Student: The target is a bacterial DUF5615 domain-containing protein, with this sequence: MRILLDENVDRRLKRDFTGGHEVVTVAEAGWVGKSNGEFLKLAEREFDVLLSTDKGIPHQQNLSGFDLTVLLLRARSNAYEDLAPLMDEVNAALESVESGTVVRISSDR
The starting nanobody, numbered sequentially like the target, is: QVQLVESGGGLVQAGDSLRLACAASGISIRYYAMGWFRQAPGKEREYIARIKRSGAFKYYADSVKGRYTISRDNAKNTAYLQMNSLKPEDTANYYCAANEGGGREMKEDEYDYWGQGTQVTVSS

Folding the sequences together gives this model.
């Protein structure tokens, strides 16, 4: 699958994906500064999965209409050290994603 | 000039399988979602299947779900429809189509290019 890392996601997470996916950052795609609506329309055309920490995405948009899966990470911070422990769950979720859905992945407290 | 050419149709008996192919020229299907539609005599064209340009997500109408499988081979610039457990009700002209747009809507007016169709006839 082609996976897009949102702006708030540390690019070092690329190395933690398994399963032979193509992983691209928002900066590499050239999509910095787009509104969430414009951004999701571009993302659903070029990518299958958006990995994000932005809780606003499911509140601002009806994701059931997009041909895209959103993996929403929640950790103590957006620091690599706090997000990286979630990657085993991310890699497991990627085996069974459905478009038009949000999958929430949180760290234990 | 863009062409989509369907093949693999024919006359078969109920319970048989067929594999339709849709060969594209003038576009690279890796940039397009591919869909299959069918039209029985005297009926409106029915949307039956769609595959995302990446191949990651596939969609089927309820009437064919579990019996049909859409696939794509971007290297051969070809989309396929595997049709299993065919019924007389599946008798129709089958069309492939290409959609550059995104989204999950399954409407014929969203498709940019169309094939001329291949006939599938299923006898009892």
């Amino acid at each position: 699958m082609r996976i897009l890392l949102d702006e708030n996601v540390d690019r070092r997470l690329k190395r933690d994906f398994t399963g032979g996916h193509e992983v691209v950052t928002v900066a590499e795609a050239g999509w910095v500064g787009k509104s969430n609506g414009e951004f999701l329309k571009l993302a659903e055309r070029e990518f299958d999965v958006l990995l994000s920490t932005d809780k606003g995405i499911p509140h601002q948009q009806n994701l059931s209409g997009f041909d895209l899966t959103v993996l929403l990470l929640r950790a103590r911070s957006n620091a690599y050290e706090d997000l990286a422990p979630l990657m085993d769950e991310v890699n497991a979720a990627l085996e069974s994603v459905e478009s038009g859905t949000v999958v929430r992945i949180s760290s234990d407290r | 000039q863009v062409q989509l050419v369907e093949s693999g149709g024919g006359l078969v008996q109920a319970g048989d399988s067929l594999r339709l192919a849709c060969a594209a020229s003038g576009i690279s299907i890796r940039y397009y979602a591919m869909g299959w539609f069918r039209q029985a005599p005297g009926k409106e064209r029915e949307y039956i299947a769609r595959i995302k340009r990446s191949g990651a997500f596939k969609y089927y109408a309820d009437s064919v779900k579990g019996r049909y499988t859409i696939s794509r081979d971007n290297a051969k610039n070809t989309a396929y429809l595997q049709m299993n457990s065919l019924k007389p009700e599946d008798t129709a002209n089958y069309y492939c189509a290409a959609n550059e747009g995104g989204g999950r809507e399954m409407k014929e007016d969203e498709y940019d290019y169309w094939g001329q169709g291949t006939q599938v006839t299923v006898s009892s």

Tutor: All the structures and effects on binding here are a model's predictions, presumably reasonable but not measured.

Student: What do the nanobody mutations Arg53→Tyr and Gly102→Phe do?

Tutor: Predicted binding is greatly reduced. Arg53, in CDR2, hydrogen-bonds to the backbone of target Arg45 and forms a salt bridge with target Glu46, while Gly102, in CDR3, grazes target Glu44 and Arg45. The variant has no reliable placement; two new rings may crowd this patch.

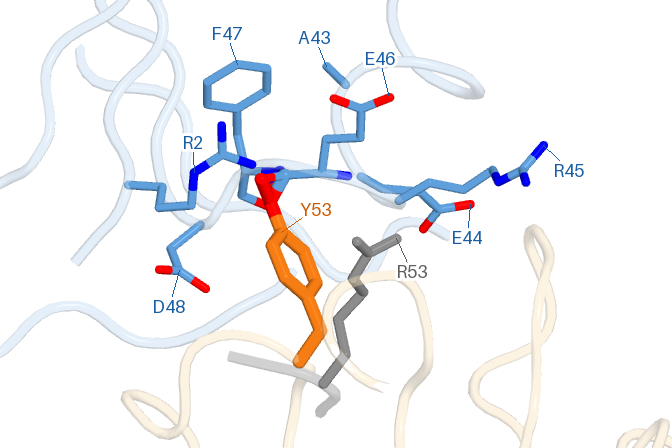
Arg53→Tyr near target Arg45 and Glu46, with the old side chain gray, the new one orange and target residues blue. Each close-up shows one of several predicted models, with close polar atoms joined by dashes; the description keeps to bonds found in a majority of the models.

Student: And Glu100→Gln with Gly103→Asn, both in CDR3?

Tutor: They are predicted to be damaging. Glu100 only brushes target Arg45, but Gly103's backbone hydrogen-bonds to target Glu44. The model cannot settle on a binding mode, perhaps because a side chain at 103 disturbs that close approach.

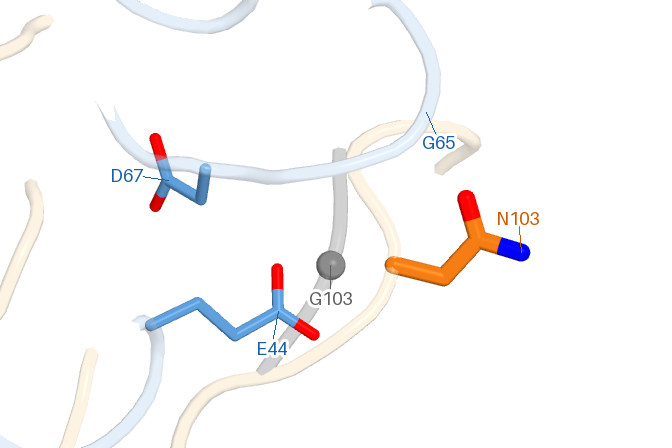
Gly103→Asn with target Glu44, Gly65 and Asp67.

Student: What about Arg53→Asn with Glu105→Gln?

Tutor: Predicted binding is improved, making this the running best. Asn53 keeps the hydrogen bond to target Arg45's backbone but gives up the salt bridge, which seems dispensable. Position 105 has no stable contact either way, and neighboring Arg104 shifts its packing from target Gly65 to Gly100. Neither mutation can be credited alone.

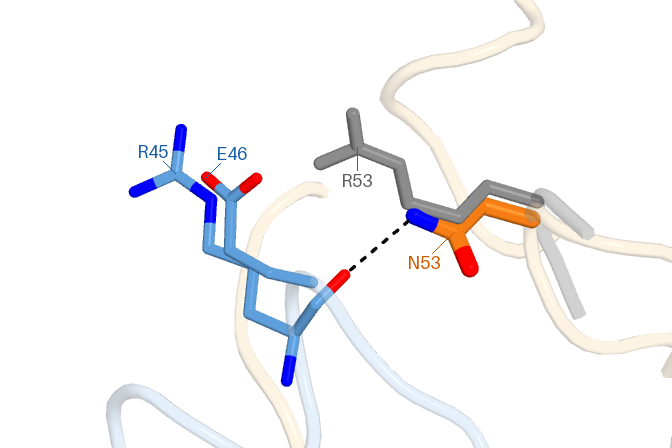
Arg53→Asn beside target Arg45 and Glu46.

Student: How do Lys52→His and Tyr59→Trp fare on that design?

Tutor: They are predicted to be very damaging, and the pose becomes uncertain. In CDR2, Lys52 hydrogen-bonds to the backbones of target Glu44, Phe47 and Asp67 and forms a salt bridge with target Asp48. Shorter, mostly neutral histidine probably cannot replace it. Tryptophan also removes the hydroxyl of Tyr59, which hydrogen-bonds to target Asp67 and Ser99.

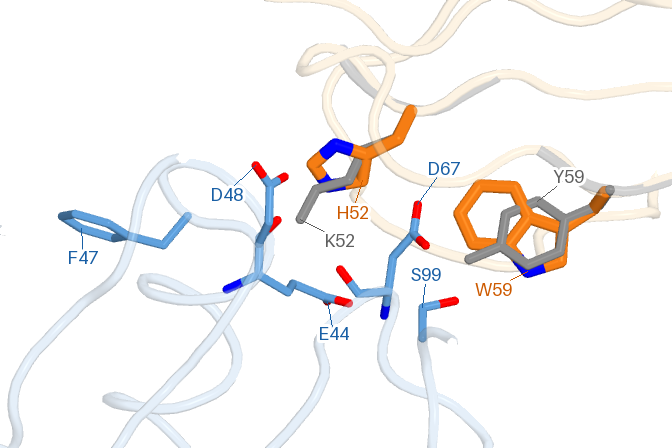
Lys52→His and Tyr59→Trp overlaid on the earlier pose, near target Asp48, Asp67 and Ser99.

Student: What happens with Ala33→Ser in CDR1 and Met106→Leu in CDR3?

Tutor: This step is predicted to be advantageous, and both mutations join the running best. Neither position consistently touches the target, before or after. The nanobody's Arg104 moves back from target Gly100 to Gly65, but the contacts do not explain the gain.

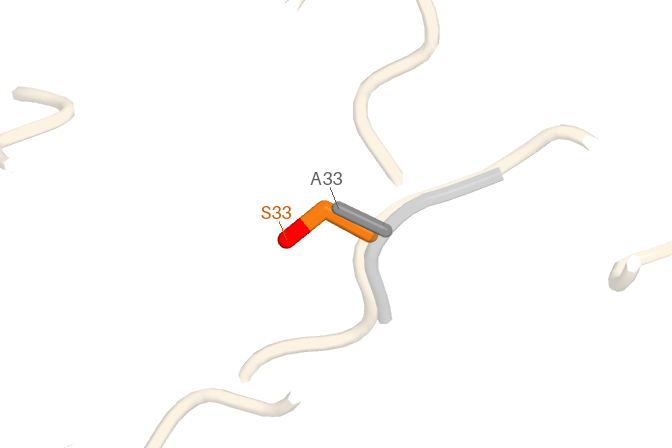
Ala33→Ser, with no target residue close enough to draw.

Student: And Tyr31→Thr with Tyr59→Asn?

Tutor: Predicted binding is improved, so both are carried forward. Position 31, in CDR1, stays off the interface. Tyr59 no longer has a stable contact in the preceding design, and Asn59 only skims target Ser99. Arg104 actually loses hydrogen bonds to the backbones of target Gly65 and Ser99, and its packing against Ser99, so the reason for the benefit is unclear.

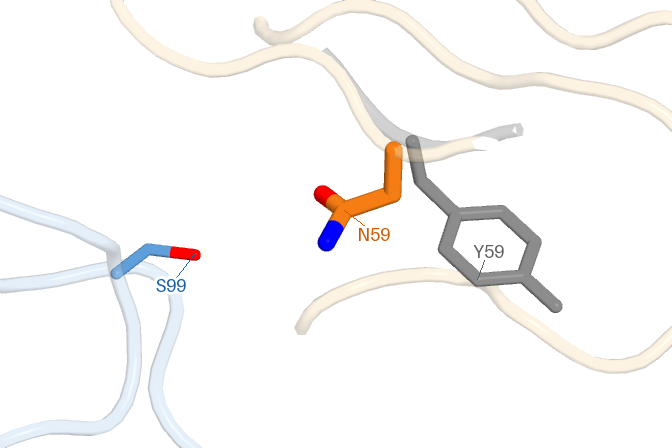
Tyr59→Asn next to target Ser99.

Student: What does Asn53→Asp with Phe57→Arg do?

Tutor: Predicted binding is sharply reduced, with no dependable pose. Phe57, in CDR2, lies against target Asp48, Asp67, Val97, Glu98 and Ser99. Despite those acids, flexible arginine may be a poor substitute for a flat ring. Asp53 also brings negative charge to a position that bonds to target Arg45's backbone, near target Glu46.

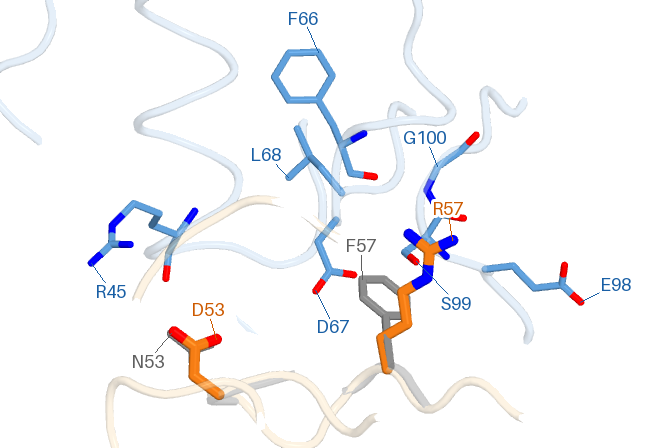
Phe57→Arg and Asn53→Asp overlaid on the earlier pose, near target Arg45, Asp67 and Glu98.

Student: How about Gly103→Asp and Arg104→Gly?

Tutor: The pair is predicted to be highly damaging. Asp103 puts a negative charge beside target Glu44, where glycine had a hydrogen bond. Arg104 hydrogen-bonds to target Ser99 and the backbone of Ser64, and packs against target Gly65, Phe66 and Asp67; Gly104 merely grazes Asp67. Repulsion and lost contact probably both matter.

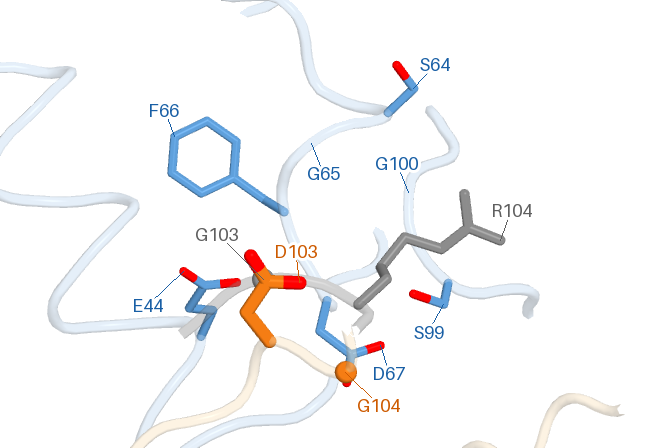
Arg104→Gly and Gly103→Asp with target Glu44, Ser64, Asp67 and Ser99.

Student: What of Phe57→His with Arg104→Tyr?

Tutor: Predicted binding is much reduced. His57 keeps most of the ring's packing and adds a hydrogen bond to target Asp48's backbone, but loses target Asp67. Tyr104 packs against target Phe66, Asp67 and Ser99 and makes a backbone hydrogen bond with target Gly65, yet lacks arginine's charge and its bonds to target Ser64 and Ser99. The new bonds apparently do not compensate.

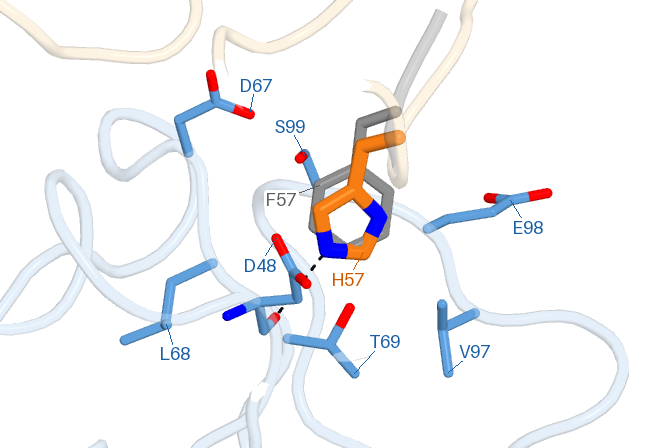
Phe57→His among target Asp48, Asp67, Val97, Glu98 and Ser99.

Student: And Phe57→Gly with Gly103→His?

Tutor: These are predicted to be severely damaging, and the model cannot place the nanobody with confidence. One removes the ring covering target Val97 to Ser99, and the other adds bulk where the backbone meets target Glu44. Either could be responsible.

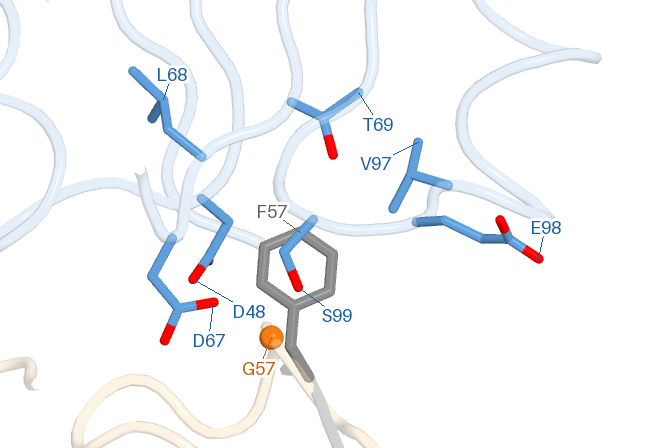
Phe57→Gly facing target Asp48, Asp67 and Val97 to Ser99.

Student: What happens when Arg104→Tyr is paired with Arg50→Gln?

Tutor: Predicted binding is greatly reduced. Arg50, in CDR2, forms a salt bridge with target Asp67, which Gln50 hardly reaches. Tyr104 retains packing on target Gly65 to Asp67 without arginine's hydrogen bonds. In the same loop, Gly102 gains a backbone bond with target Arg45 as Gly103 loses its bond to target Glu44. Removing two positive charges around an aspartate is plausibly costly.

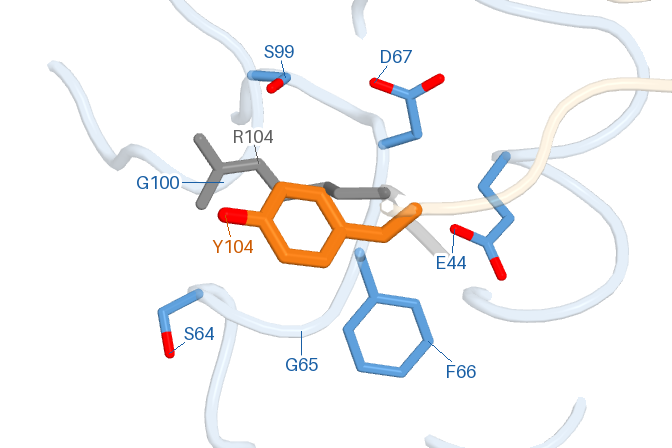
Arg104→Tyr alongside target Ser64 to Asp67 and Ser99.

Student: How do Lys52→Glu and Phe57→Tyr turn out?

Tutor: They are predicted to be very damaging, leaving no trustworthy pose. Glutamate puts negative charge where lysine pairs with target Asp48 and bonds to backbone oxygens, so repulsion is likely. Tyrosine only adds a hydroxyl to the ring at 57, but its own effect cannot be separated out.

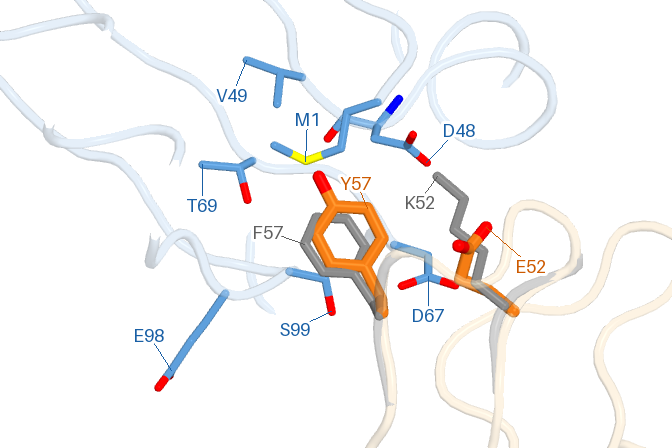
Phe57→Tyr and Lys52→Glu overlaid on the earlier pose, near target Asp48, Asp67 and Ser99.

Student: What about Asn53→Gln with Gly103→Ile?

Tutor: Predicted binding is steeply reduced, and the placement is again uncertain. Glutamine keeps the amide but lengthens its reach, which could upset the bond to target Arg45's backbone. Branched isoleucine may hinder the backbone's approach to target Glu44.

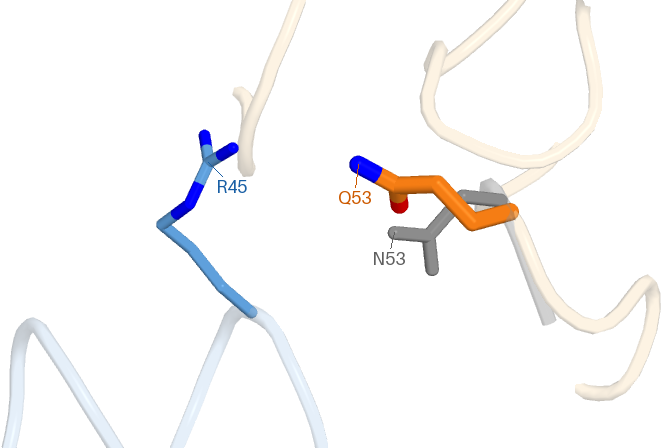
Asn53→Gln beside target Arg45.

Student: And Arg50→Lys with Gly103→Arg?

Tutor: This step is predicted to be strongly damaging. Lys50 preserves the salt bridge with target Asp67. Arg103, however, only packs against target Glu44, without glycine's hydrogen bond, and Arg104 loses its bond to target Ser99. That suggests even a complementary charge at 103 disturbs the loop, though Lys50 may contribute.

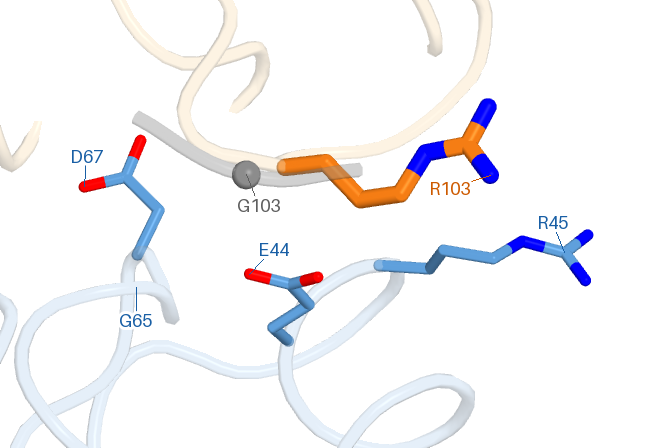
Gly103→Arg with target Glu44, Arg45, Gly65 and Asp67.

Student: What do Asn53→Arg and Arg104→Lys do?

Tutor: Predicted binding is reduced. Arg53 regains the salt bridge with target Glu46 but lacks the bond to target Arg45's backbone. Lys104 still bonds to target Ser64's backbone and packs against target Asp67 and Ser99, yet loses the Ser99 hydrogen bond and the packing on target Gly65 and Phe66. Arginine's broad, flat tip may matter at 104 beyond its charge.

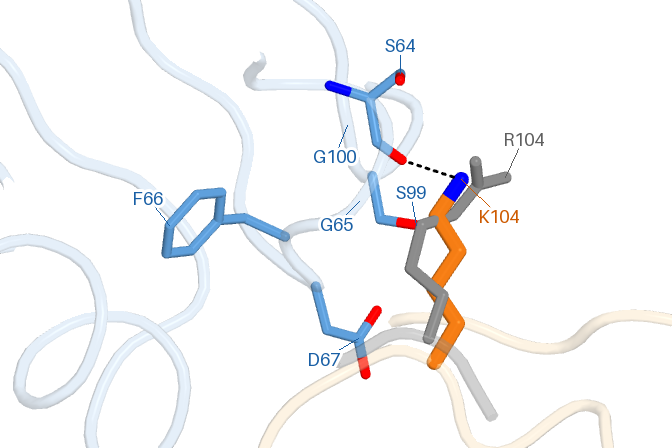
Arg104→Lys near target Ser64 to Asp67 and Ser99.

Student: How does Ala56→Leu fare with Tyr111→Val?

Tutor: The combination is predicted to be very damaging. Leu56, in CDR2, touches target Met1 and Asp48 just as alanine does, and position 111, in CDR3, has no lasting target contact with either residue. The contacts leave this unexplained; crowding at 56 or lost support for CDR3 are only guesses.

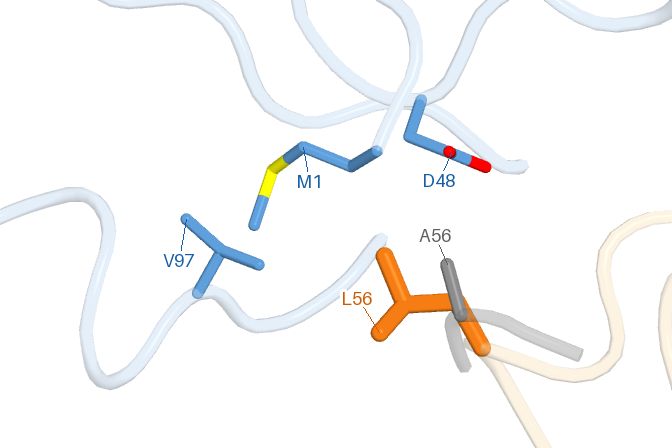
Ala56→Leu near target Met1, Asp48 and Val97.

Student: And Lys52→Ser with Phe57→Met?

Tutor: Predicted binding is greatly reduced, and no convincing pose emerges. Serine is uncharged and probably too short to reach target Asp48 and the surrounding backbone oxygens. Methionine stays hydrophobic but lacks the flat face that phenylalanine sets against target Asp67 and Val97 to Ser99.

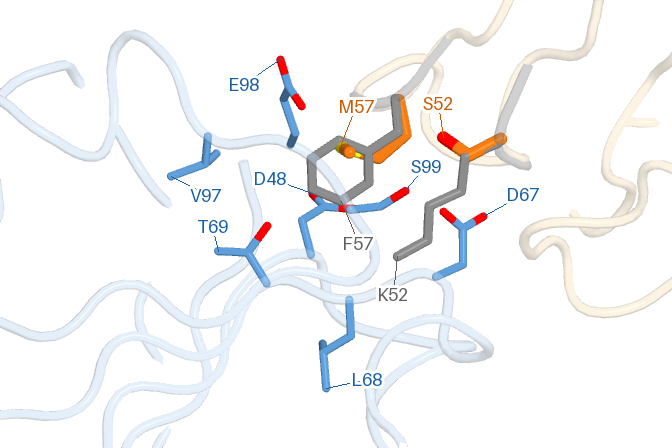
Phe57→Met and Lys52→Ser overlaid on the earlier pose, near target Asp48, Asp67 and Val97 to Ser99.

Student: Which design comes out best overall?

Tutor: The one carrying Tyr31→Thr, Ala33→Ser, Arg53→Asn, Tyr59→Asn, Glu105→Gln and Met106→Leu. Its predicted binding is much improved over the start, with moderate confidence in the interface. Its sequence is: QVQLVESGGGLVQAGDSLRLACAASGISIRTYSMGWFRQAPGKEREYIARIKNSGAFKNYADSVKGRYTISRDNAKNTAYLQMNSLKPEDTANYYCAANEGGGRQLKEDEYDYWGQGTQVTVSS

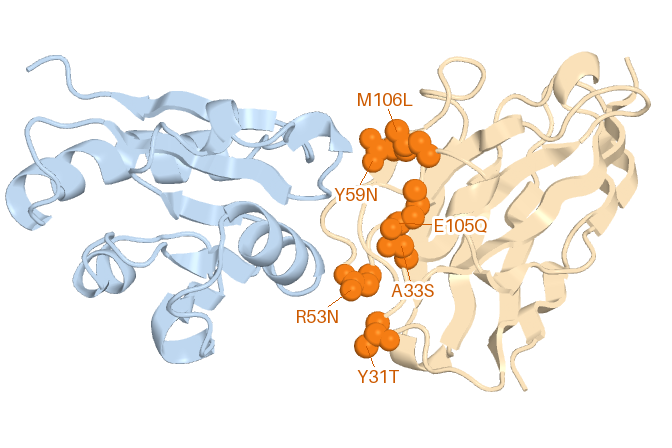
The whole final complex, with the target pale blue, the nanobody pale orange and side chains that differ from the start as orange spheres.

Student: So what does this target want from a binder?

Tutor: The predictions favor positive charges and hydrogen-bond donors against its acidic, loop-rich surface, supplied by CDR2 and CDR3. Arg50 pairs with target Asp67, Lys52 reaches target Asp48 and nearby backbone oxygens, and Arg104 spans target Ser64 to Asp67 and Ser99. Phe57 provides a flat, nonpolar face, while Gly103 lets the backbone meet target Glu44. Compact residues complete the site: Asn53 at target Arg45's backbone, Ser54 bonding to target Asp48, and Ala56 against target Met1.

The predictions argue against adding a side chain at 103, placing acids near the target's acids, or replacing Lys52, Phe57 or Arg104. The predicted gains come mostly with mutations at the rim or off the interface. Since every step changes two residues, these preferences for individual positions remain inferences.